The target was the molecular chaperone Skp from Cellvibrionaceae.

Target sequence: MVSVTRKLCAAFLLSILSAASFAQGKVVILDVQAAMLGTELAKQNLTKLDKDPEYAAMKAKLDGLVADMKNLQAAAEKDGMTWSAEEQAEHRKKVEYLRADYELAGKKLQAERQAVMQRVMQDLTPKTRTVLEQLIAADNIGLVLNSQAAIHAAPAFDITQKLTDMLNKAK

Starting minibinder sequence: SITKQEIEDAAAFARRNERALDEIEEAVLEAIRETGGNGPEAARLMRLLEMMLIVVLLVKHGRDDALEEMKRDAERQ

Co-folded model of the target and the binder:
């Protein structure tokens, strides 16, 4: 009698706990920035930047600096074992100079790209809010976490691509 | 000579440590400054440090296109 009653109470309590968890809705992860930057609008704006002559010239300068650094490395590989201390110091100065030039030009290139991405995200923010609210309601989502907060999530928990697809379709 | 695999390993390391790329860059530069000697071990270390510097700069500034070209160049050797 008591053993059967105890098992029935445990089964009932487990049922209540299961129902309470289900009633809170789904837990998902999202990278909102990745969702917005994955849109066709974002791709179009970044493609437009890649075709800009001034931006293309900056990329060509950076490619030349990489080639120069690789040539310095190749020279060191070929002849470095025979260099005097002064020649080794001169090589290190050249590497530091090329690195400094690359850093300056690289910051400019990345700032231009980031400005485009920020403008696209600003343009998409109102639409993203509306579409995300619709997705939360439609899919009975109870909690949305930043994907970076998750140590692990199976792909079915990640709504980033679904949000991107909905953003591409929404007017 | 620098291999494709060494470039891939350096890039993976840089990406795993994306928040610390400035610190990694400075550590690599300091190691380049501290590396001395003419022997084959010093030459190998210098080669790897300089490759790491290039890869860190490419990752830090979002130059995945240049990184892929560097890997292709390494395979042609």
């Amino acid at each position: 009698m008591v053993s059967v009653t105890r098992k029935l109470c445990a089964a009932f309590l487990l049922s209540i706990l299961s129902a309470a968890s289900f009633a809170q809705g789904k837990v998902v992860i999202l990278d909102v920035q990745a969702a917005m930057l994955g849109t066709e609008l974002a791709k179009q704006n970044l493609t437009k930047l890649d075709k800009d002559p001034e931006y293309a010239a900056m990329k060509a300068k950076l490619d030349g600096l990489v080639a120069d650094m690789k040539n310095l490395q190749a020279a060191a590989e070929k002849d470095g074992m025979t260099w005097s201390a002064e020649e080794q110091a001169e090589h290190r100065k050249k590497v530091e100079y090329l690195r400094a030039d690359y850093e300056l030009a690289g910051k400019k290139l990345q700032a231009e790209r980031q400005a485009v991405m920020q403008r696209v995200m600003q343009d998409l923010t109102p639409k993203t809010r509306t579409v995300l609210e619709q997705l939360i309601a439609a899919d009975n989502i109870g909690l949305v976490l930043n994907s970076q907060a998750a140590i692990h999530a199976a792909p079915a928990f990640d709504i980033t691509q679904k949000l991107t697809d909905m953003l591409n379709k929404a007017k | 000579s620098i291999t494709k695999q060494e470039i891939e390993d350096a890039a993976a390391f840089a990406r795993r440590n994306e928040r610390a790329l400035d610190e990694i860059e400075e550590a690599v530069l300091e190691a380049i400054r501290e590396t001395g000697g003419n022997g084959p071990e010093a030459a190998r270390l210098m080669r790897l440090l300089e490759m790491m510097l290039i890869v860190v700069l490419l990752v830090k500034h979002g130059r995945d296109d240049a990184l892929e070209e560097m890997k292709r160049d390494a395979e042609r050797q």

All structures and binding changes described here were predicted by computation, and none was checked by experiment.

The binder replacement R63E was predicted to be harmful relative to the starting design, which served as the first reference. R63, in a binder loop, had formed a salt bridge with target D63 and rested against target L109. The mutant could not be placed reliably on the target. Reversing the charge may have turned an attraction into a repulsion in this setting.

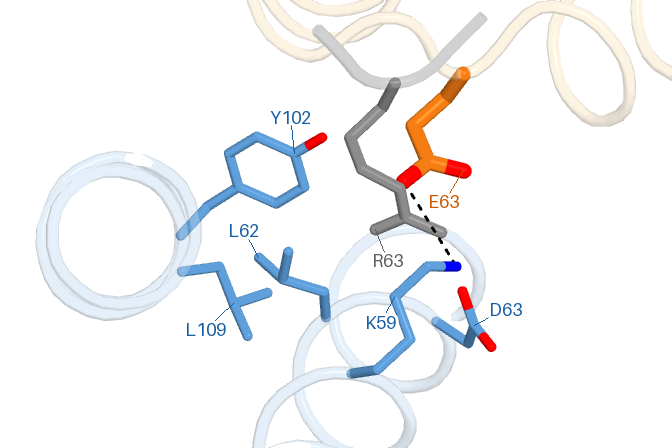
Binder R63E is shown near target K59, D63 and L109, with the old side chain in gray, the new one in orange and target residues in blue. Each close-up shows one of several predicted models, with close polar atoms joined by dashes; the text follows the consensus of the predictions, so the two can differ.

M46E+R47K+D73G scored below the reference. In binder helix 3, M46 had lain against target R92 and R47 against target Q73, while D73 in helix 4 had paired with target K70. The mutant's binding mode was uncertain. Glycine cannot keep that salt bridge and tends to weaken helices, but no single replacement could be blamed.

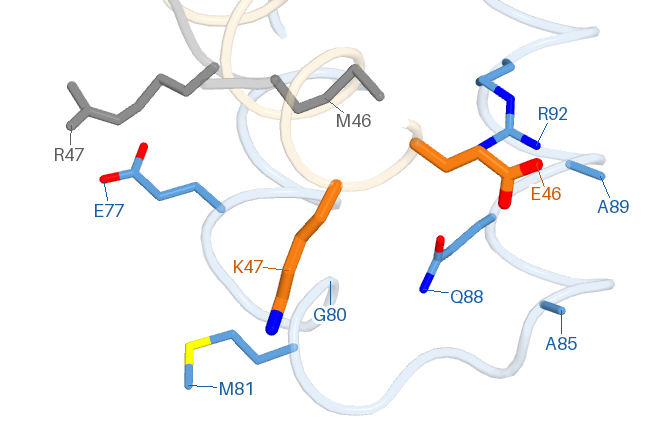
R47K and M46E are laid onto the earlier design's pose, near target E77, M81, Q88 and R92.

A harmful effect was predicted for E50D+D65E+D73I, which yielded no dependable model of the complex. Binder E50 had hydrogen-bonded to target H91, and binder D65 and D73 had formed salt bridges with target K59 and K70, respectively. The first two replacements kept the charge but altered its reach, and the third removed it. Any of them could have contributed.

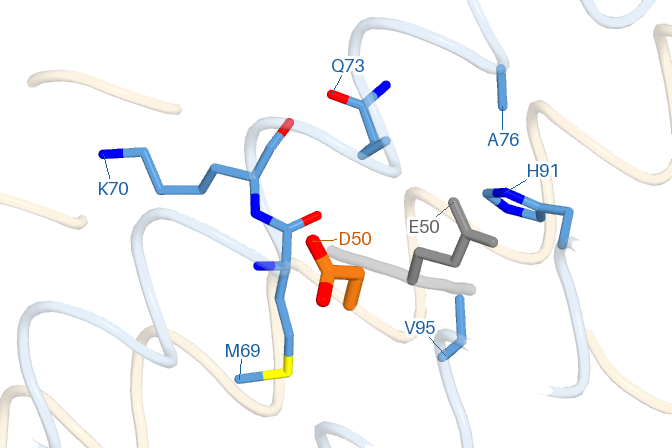
E50D is laid onto the earlier design's pose, near target Q73, H91 and V95.

I2V was predicted to be harmless, scoring about level with the reference, and was not kept. Both isoleucine and valine at this position near the binder's N terminus only grazed target Q73, so the lost methyl group probably mattered little.

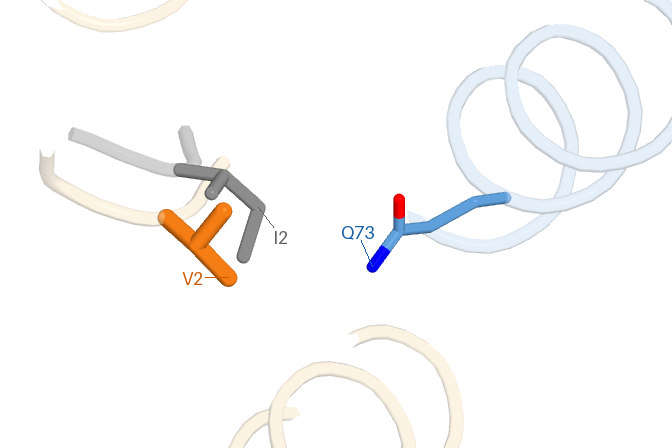
Binder I2V is shown with target Q73.

The loop replacement G37S was predicted to be tolerated, without a gain that would change the reference. The backbone of binder G37 had hydrogen-bonded to target Q88, whereas serine rested against that residue instead. One modest contact seemed to substitute for another.

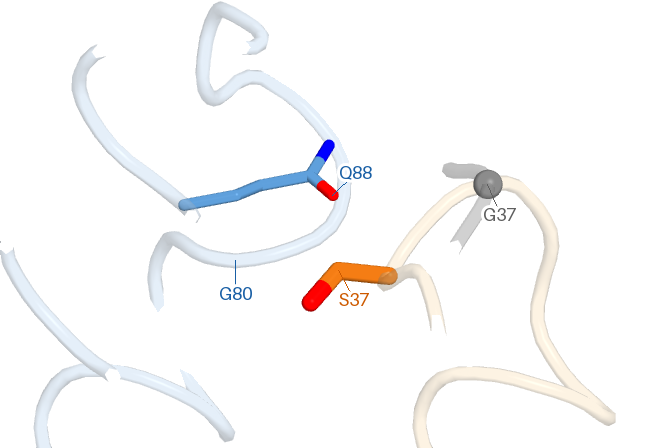
G37S is shown near target G80 and Q88, with the old binder laid onto the new pose.

M46F scored below the reference. Binder M46 had leaned on target R92, and with phenylalanine the binder's placement became doubtful. A flexible methionine can adapt to the aliphatic stem of an arginine, which a rigid, wider ring may have been unable to do here.

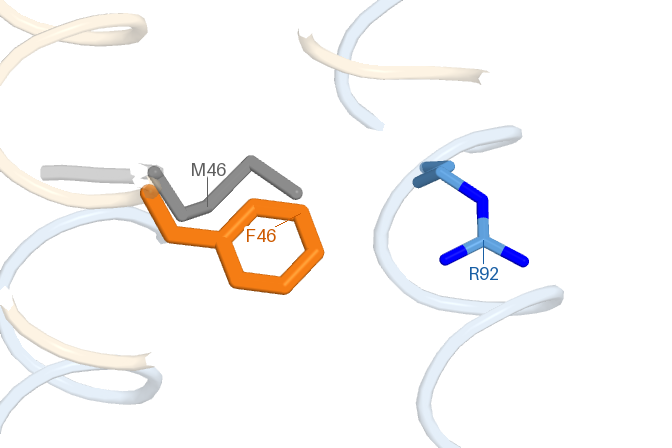
Binder M46F is shown with target R92.

R47S was predicted to be highly advantageous and became the reference. Where arginine had simply lain against target Q73, serine hydrogen-bonded to it and also contacted target E77. Elsewhere, binder A43 gained contact with target G80 and binder L21 with target R99, while binder L29 and R33 lost their packing against target R99 and E96. A like-charge approach between binder D22 and target E103 disappeared, although another arose between binder E25 and target E96. The small side chain plausibly let helix 3 settle more closely against the target.

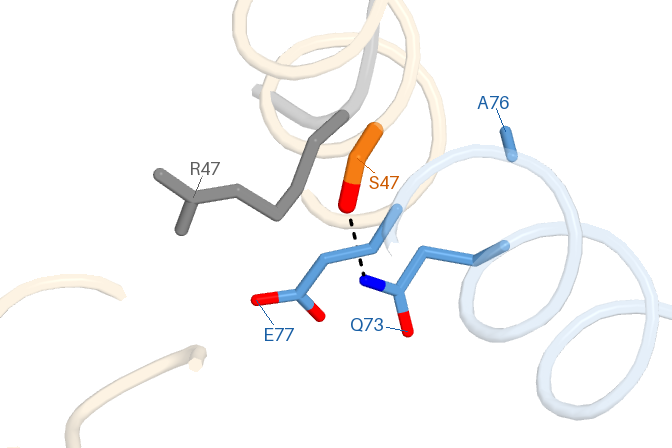
Binder R47S is shown with target Q73, A76 and E77.

S47Q scored far below the new reference. Serine's contacts with target Q73 and E77 gave way to an uncertain binding mode. Glutamine can also form hydrogen bonds, so its length was the likelier problem, consistent with the poorer showing of arginine at this position.

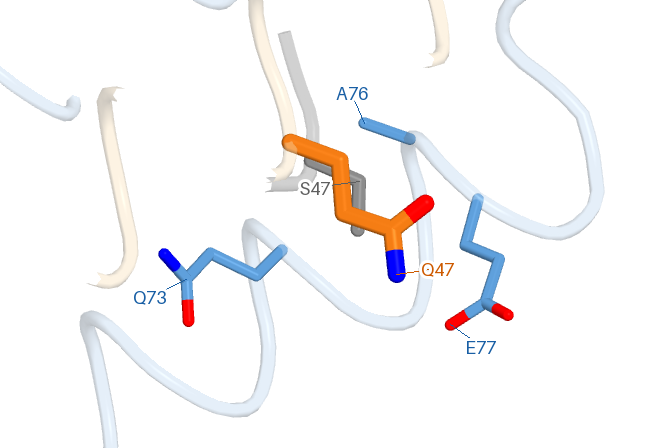
Binder S47Q is shown with target Q73, A76 and E77.

D65N was predicted to be severely damaging. Binder D65, in helix 4, had formed a salt bridge with target K59, and the mutant had no well-defined position on the target. Because asparagine is nearly the same size as aspartate, the result suggested that the negative charge mattered in this design.

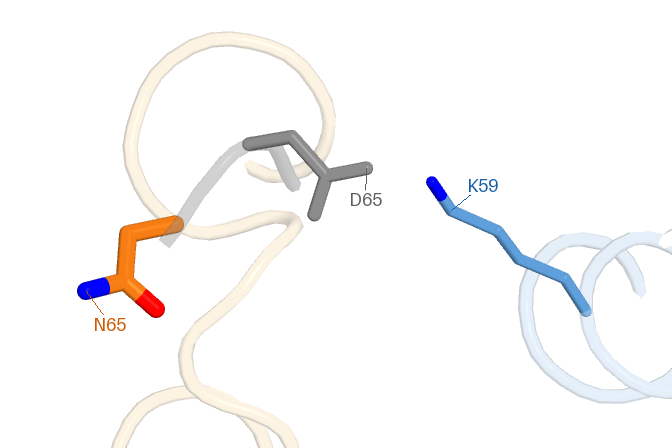
D65N is laid onto the earlier design's pose, beside target K59.

For E50S, the prediction was strongly harmful. From the middle of helix 3, binder E50 had contacted target Q73, H91 and V95 and hydrogen-bonded to H91. No trustworthy complex emerged with serine, which was probably too short to span the two target helices bearing these residues and also lacked the carboxylate.

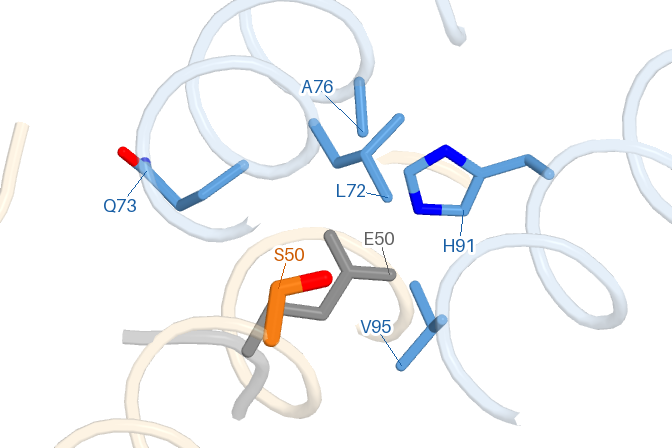
Binder E50S is shown near target Q73, H91 and V95.

I54H also scored far below the reference. Binder I54, one helical turn further along, had nestled against target M69 and K70, and the mutant could not be positioned with confidence. A polar, flat imidazole was presumably a poor partner for methionine and the hydrocarbon portion of lysine.

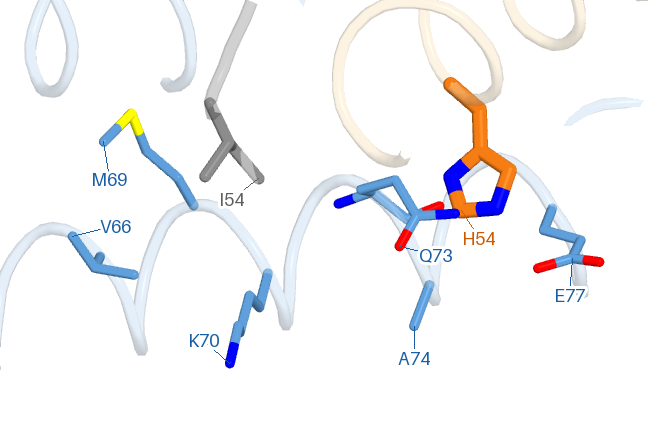
I54H is laid onto the earlier design's pose, near target V66, M69 and K70.

H61F was predicted to be helpful and was carried forward with R47S. At the end of helix 3, histidine had contacted target Y102 and G106. Phenylalanine kept these contacts and extended them to target E103, K107 and Q110. Binder K60 also regained a salt bridge with target E103, while binder L21 left target R99. The larger nonpolar ring probably covered more of the flat surface that glycine leaves on this target helix.

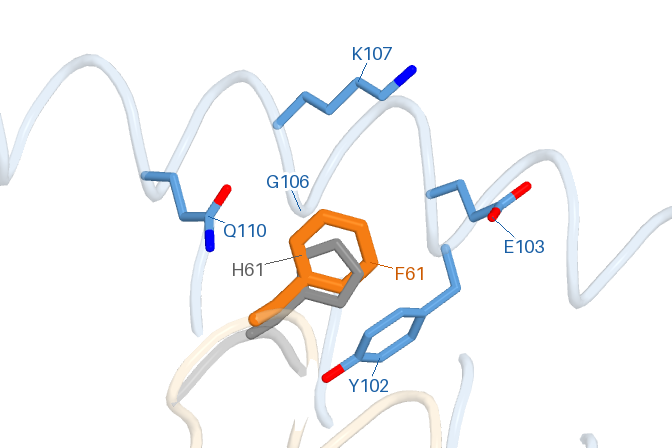
Binder H61F is shown with target Y102, E103, G106, K107 and Q110.

R63E, tested on this reference, was predicted to be very damaging. Binder R63 had again been paired with target D63, and glutamate again left the binding mode unresolved. Loss of the salt bridge, with nothing to compensate for it, was a plausible cause.

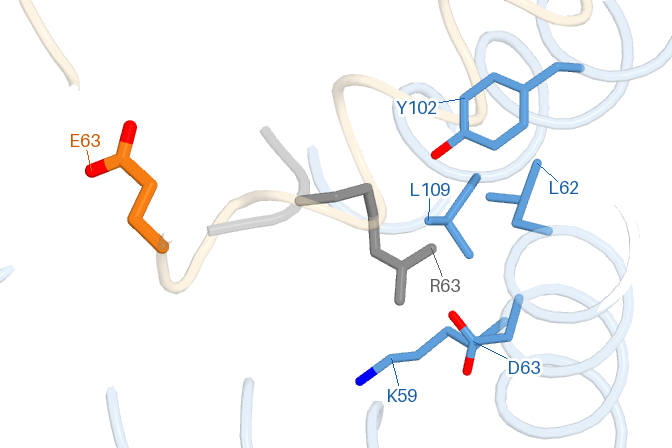
R63E is laid onto the earlier design's pose, near target K59, L62 and D63.

L29F+G39A+K60A scored far below the reference. Binder position 29, which had lacked a steady contact, now reached target E96, and position 39 lost its slight contact with target M81. A60 kept a backbone hydrogen bond to target Q110 but could not form the lysine's salt bridge with target E103. The binder also shifted, losing the hydrogen bond from its G37 backbone to target Q88. The losses apparently outweighed the new contact, although the replacements were not tested separately.

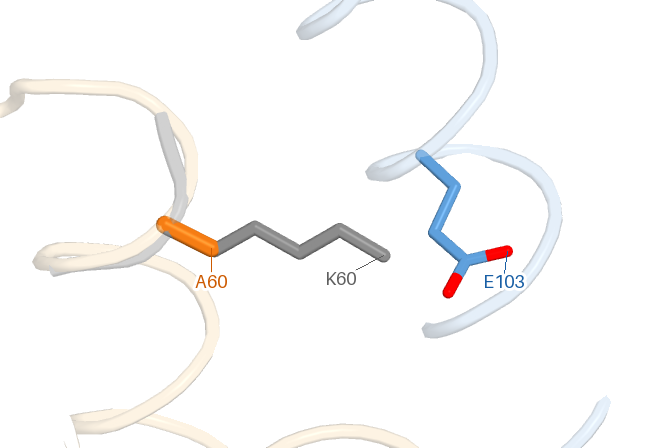
Binder K60A is shown with target E103.

A20N+L45Q+R63E was predicted to be advantageous, and all three replacements entered the reference. Binder positions 20, in a loop, and 45, in helix 3, made no steady target contact before or after. E63 exchanged the arginine's salt bridge with target D63 for one with target K59 and touched target L62, though it remained near the like-charged D63. Binder L29, R33 and T35 gained, respectively, packing against target R99, a salt bridge with E96 and a backbone hydrogen bond to R92. Binder P40 and M70 lost contact with target M81 and K70. Since R63E alone had scored far below the same reference, the gain depended on A20N, L45Q or both. The contacts did not reveal how, though an effect on the binder's own fold was possible.

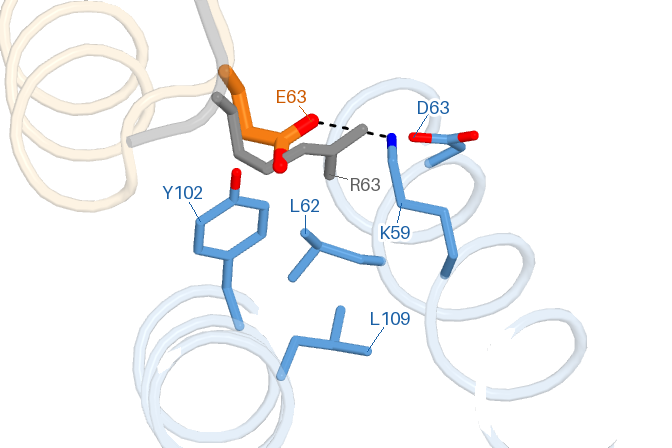
Binder R63E is shown with target K59, L62 and D63.

E50R+L57D+F61K was predicted to be very harmful and gave no reliable complex. Binder E50 had hydrogen-bonded to target H91 and the Q73 backbone, L57 had lain among target M69, R99, Y102 and E103, and F61 had covered the surface around target G106. Reversing one charge and putting charges at two hydrophobic positions probably disrupted the binding face of helix 3, but the individual effects were not resolved.

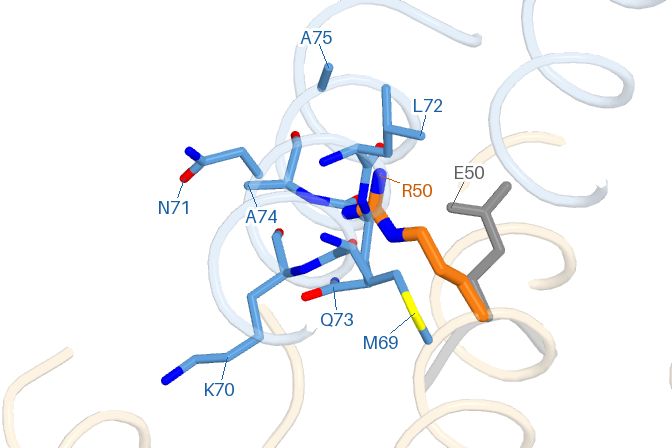
E50R is laid onto the earlier design's pose, near target M69, K70, L72 and Q73.

The best design overall carried A20N+L45Q+R47S+H61F+R63E. It scored far above the starting design, and its interface was modelled with confidence.

Final sequence: SITKQEIEDAAAFARRNERNLDEIEEAVLEAIRETGGNGPEAARQMSLLEMMLIVVLLVKFGEDDALEEMKRDAERQ

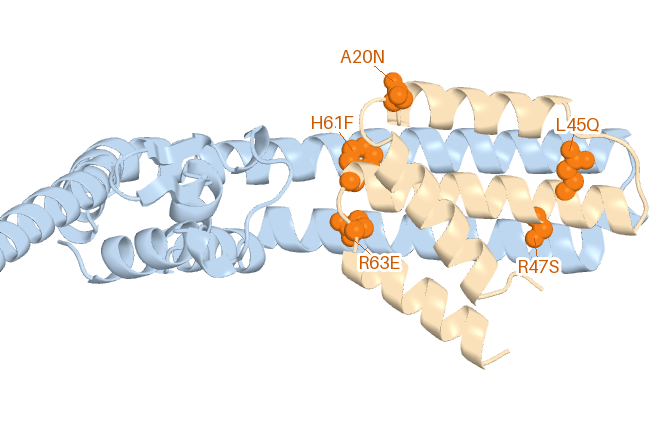
The final complex is shown with the target in pale blue, the binder in pale orange and side chains that differ from the start as orange spheres.

Taken together, the predictions favored an interface carried by binder helix 3. Its preferred side chains were a flexible methionine at 46 against target R92, a small serine at 47 beside target Q73 and E77, and a glutamate at 50 reaching target H91. Further along, they favored a nonpolar isoleucine at 54 against target M69 and K70, and phenylalanine at 61 over target Y102 and G106. Binder L57 and the salt bridges from binder K60 to target E103 and binder D73 to target K70 persisted, but were altered only in combinations.

Near target K59, the predictions favored an acidic partner, supplied by binder D65 in earlier designs and by E63 in the final one. They argued against a rigid ring at binder position 46, long side chains at 47, a short one at 50, a polar ring at 54 and neutralizing D65. Glutamate at 63 was favored only in the company of A20N+L45Q, so a replacement's predicted value could depend on residues away from the interface.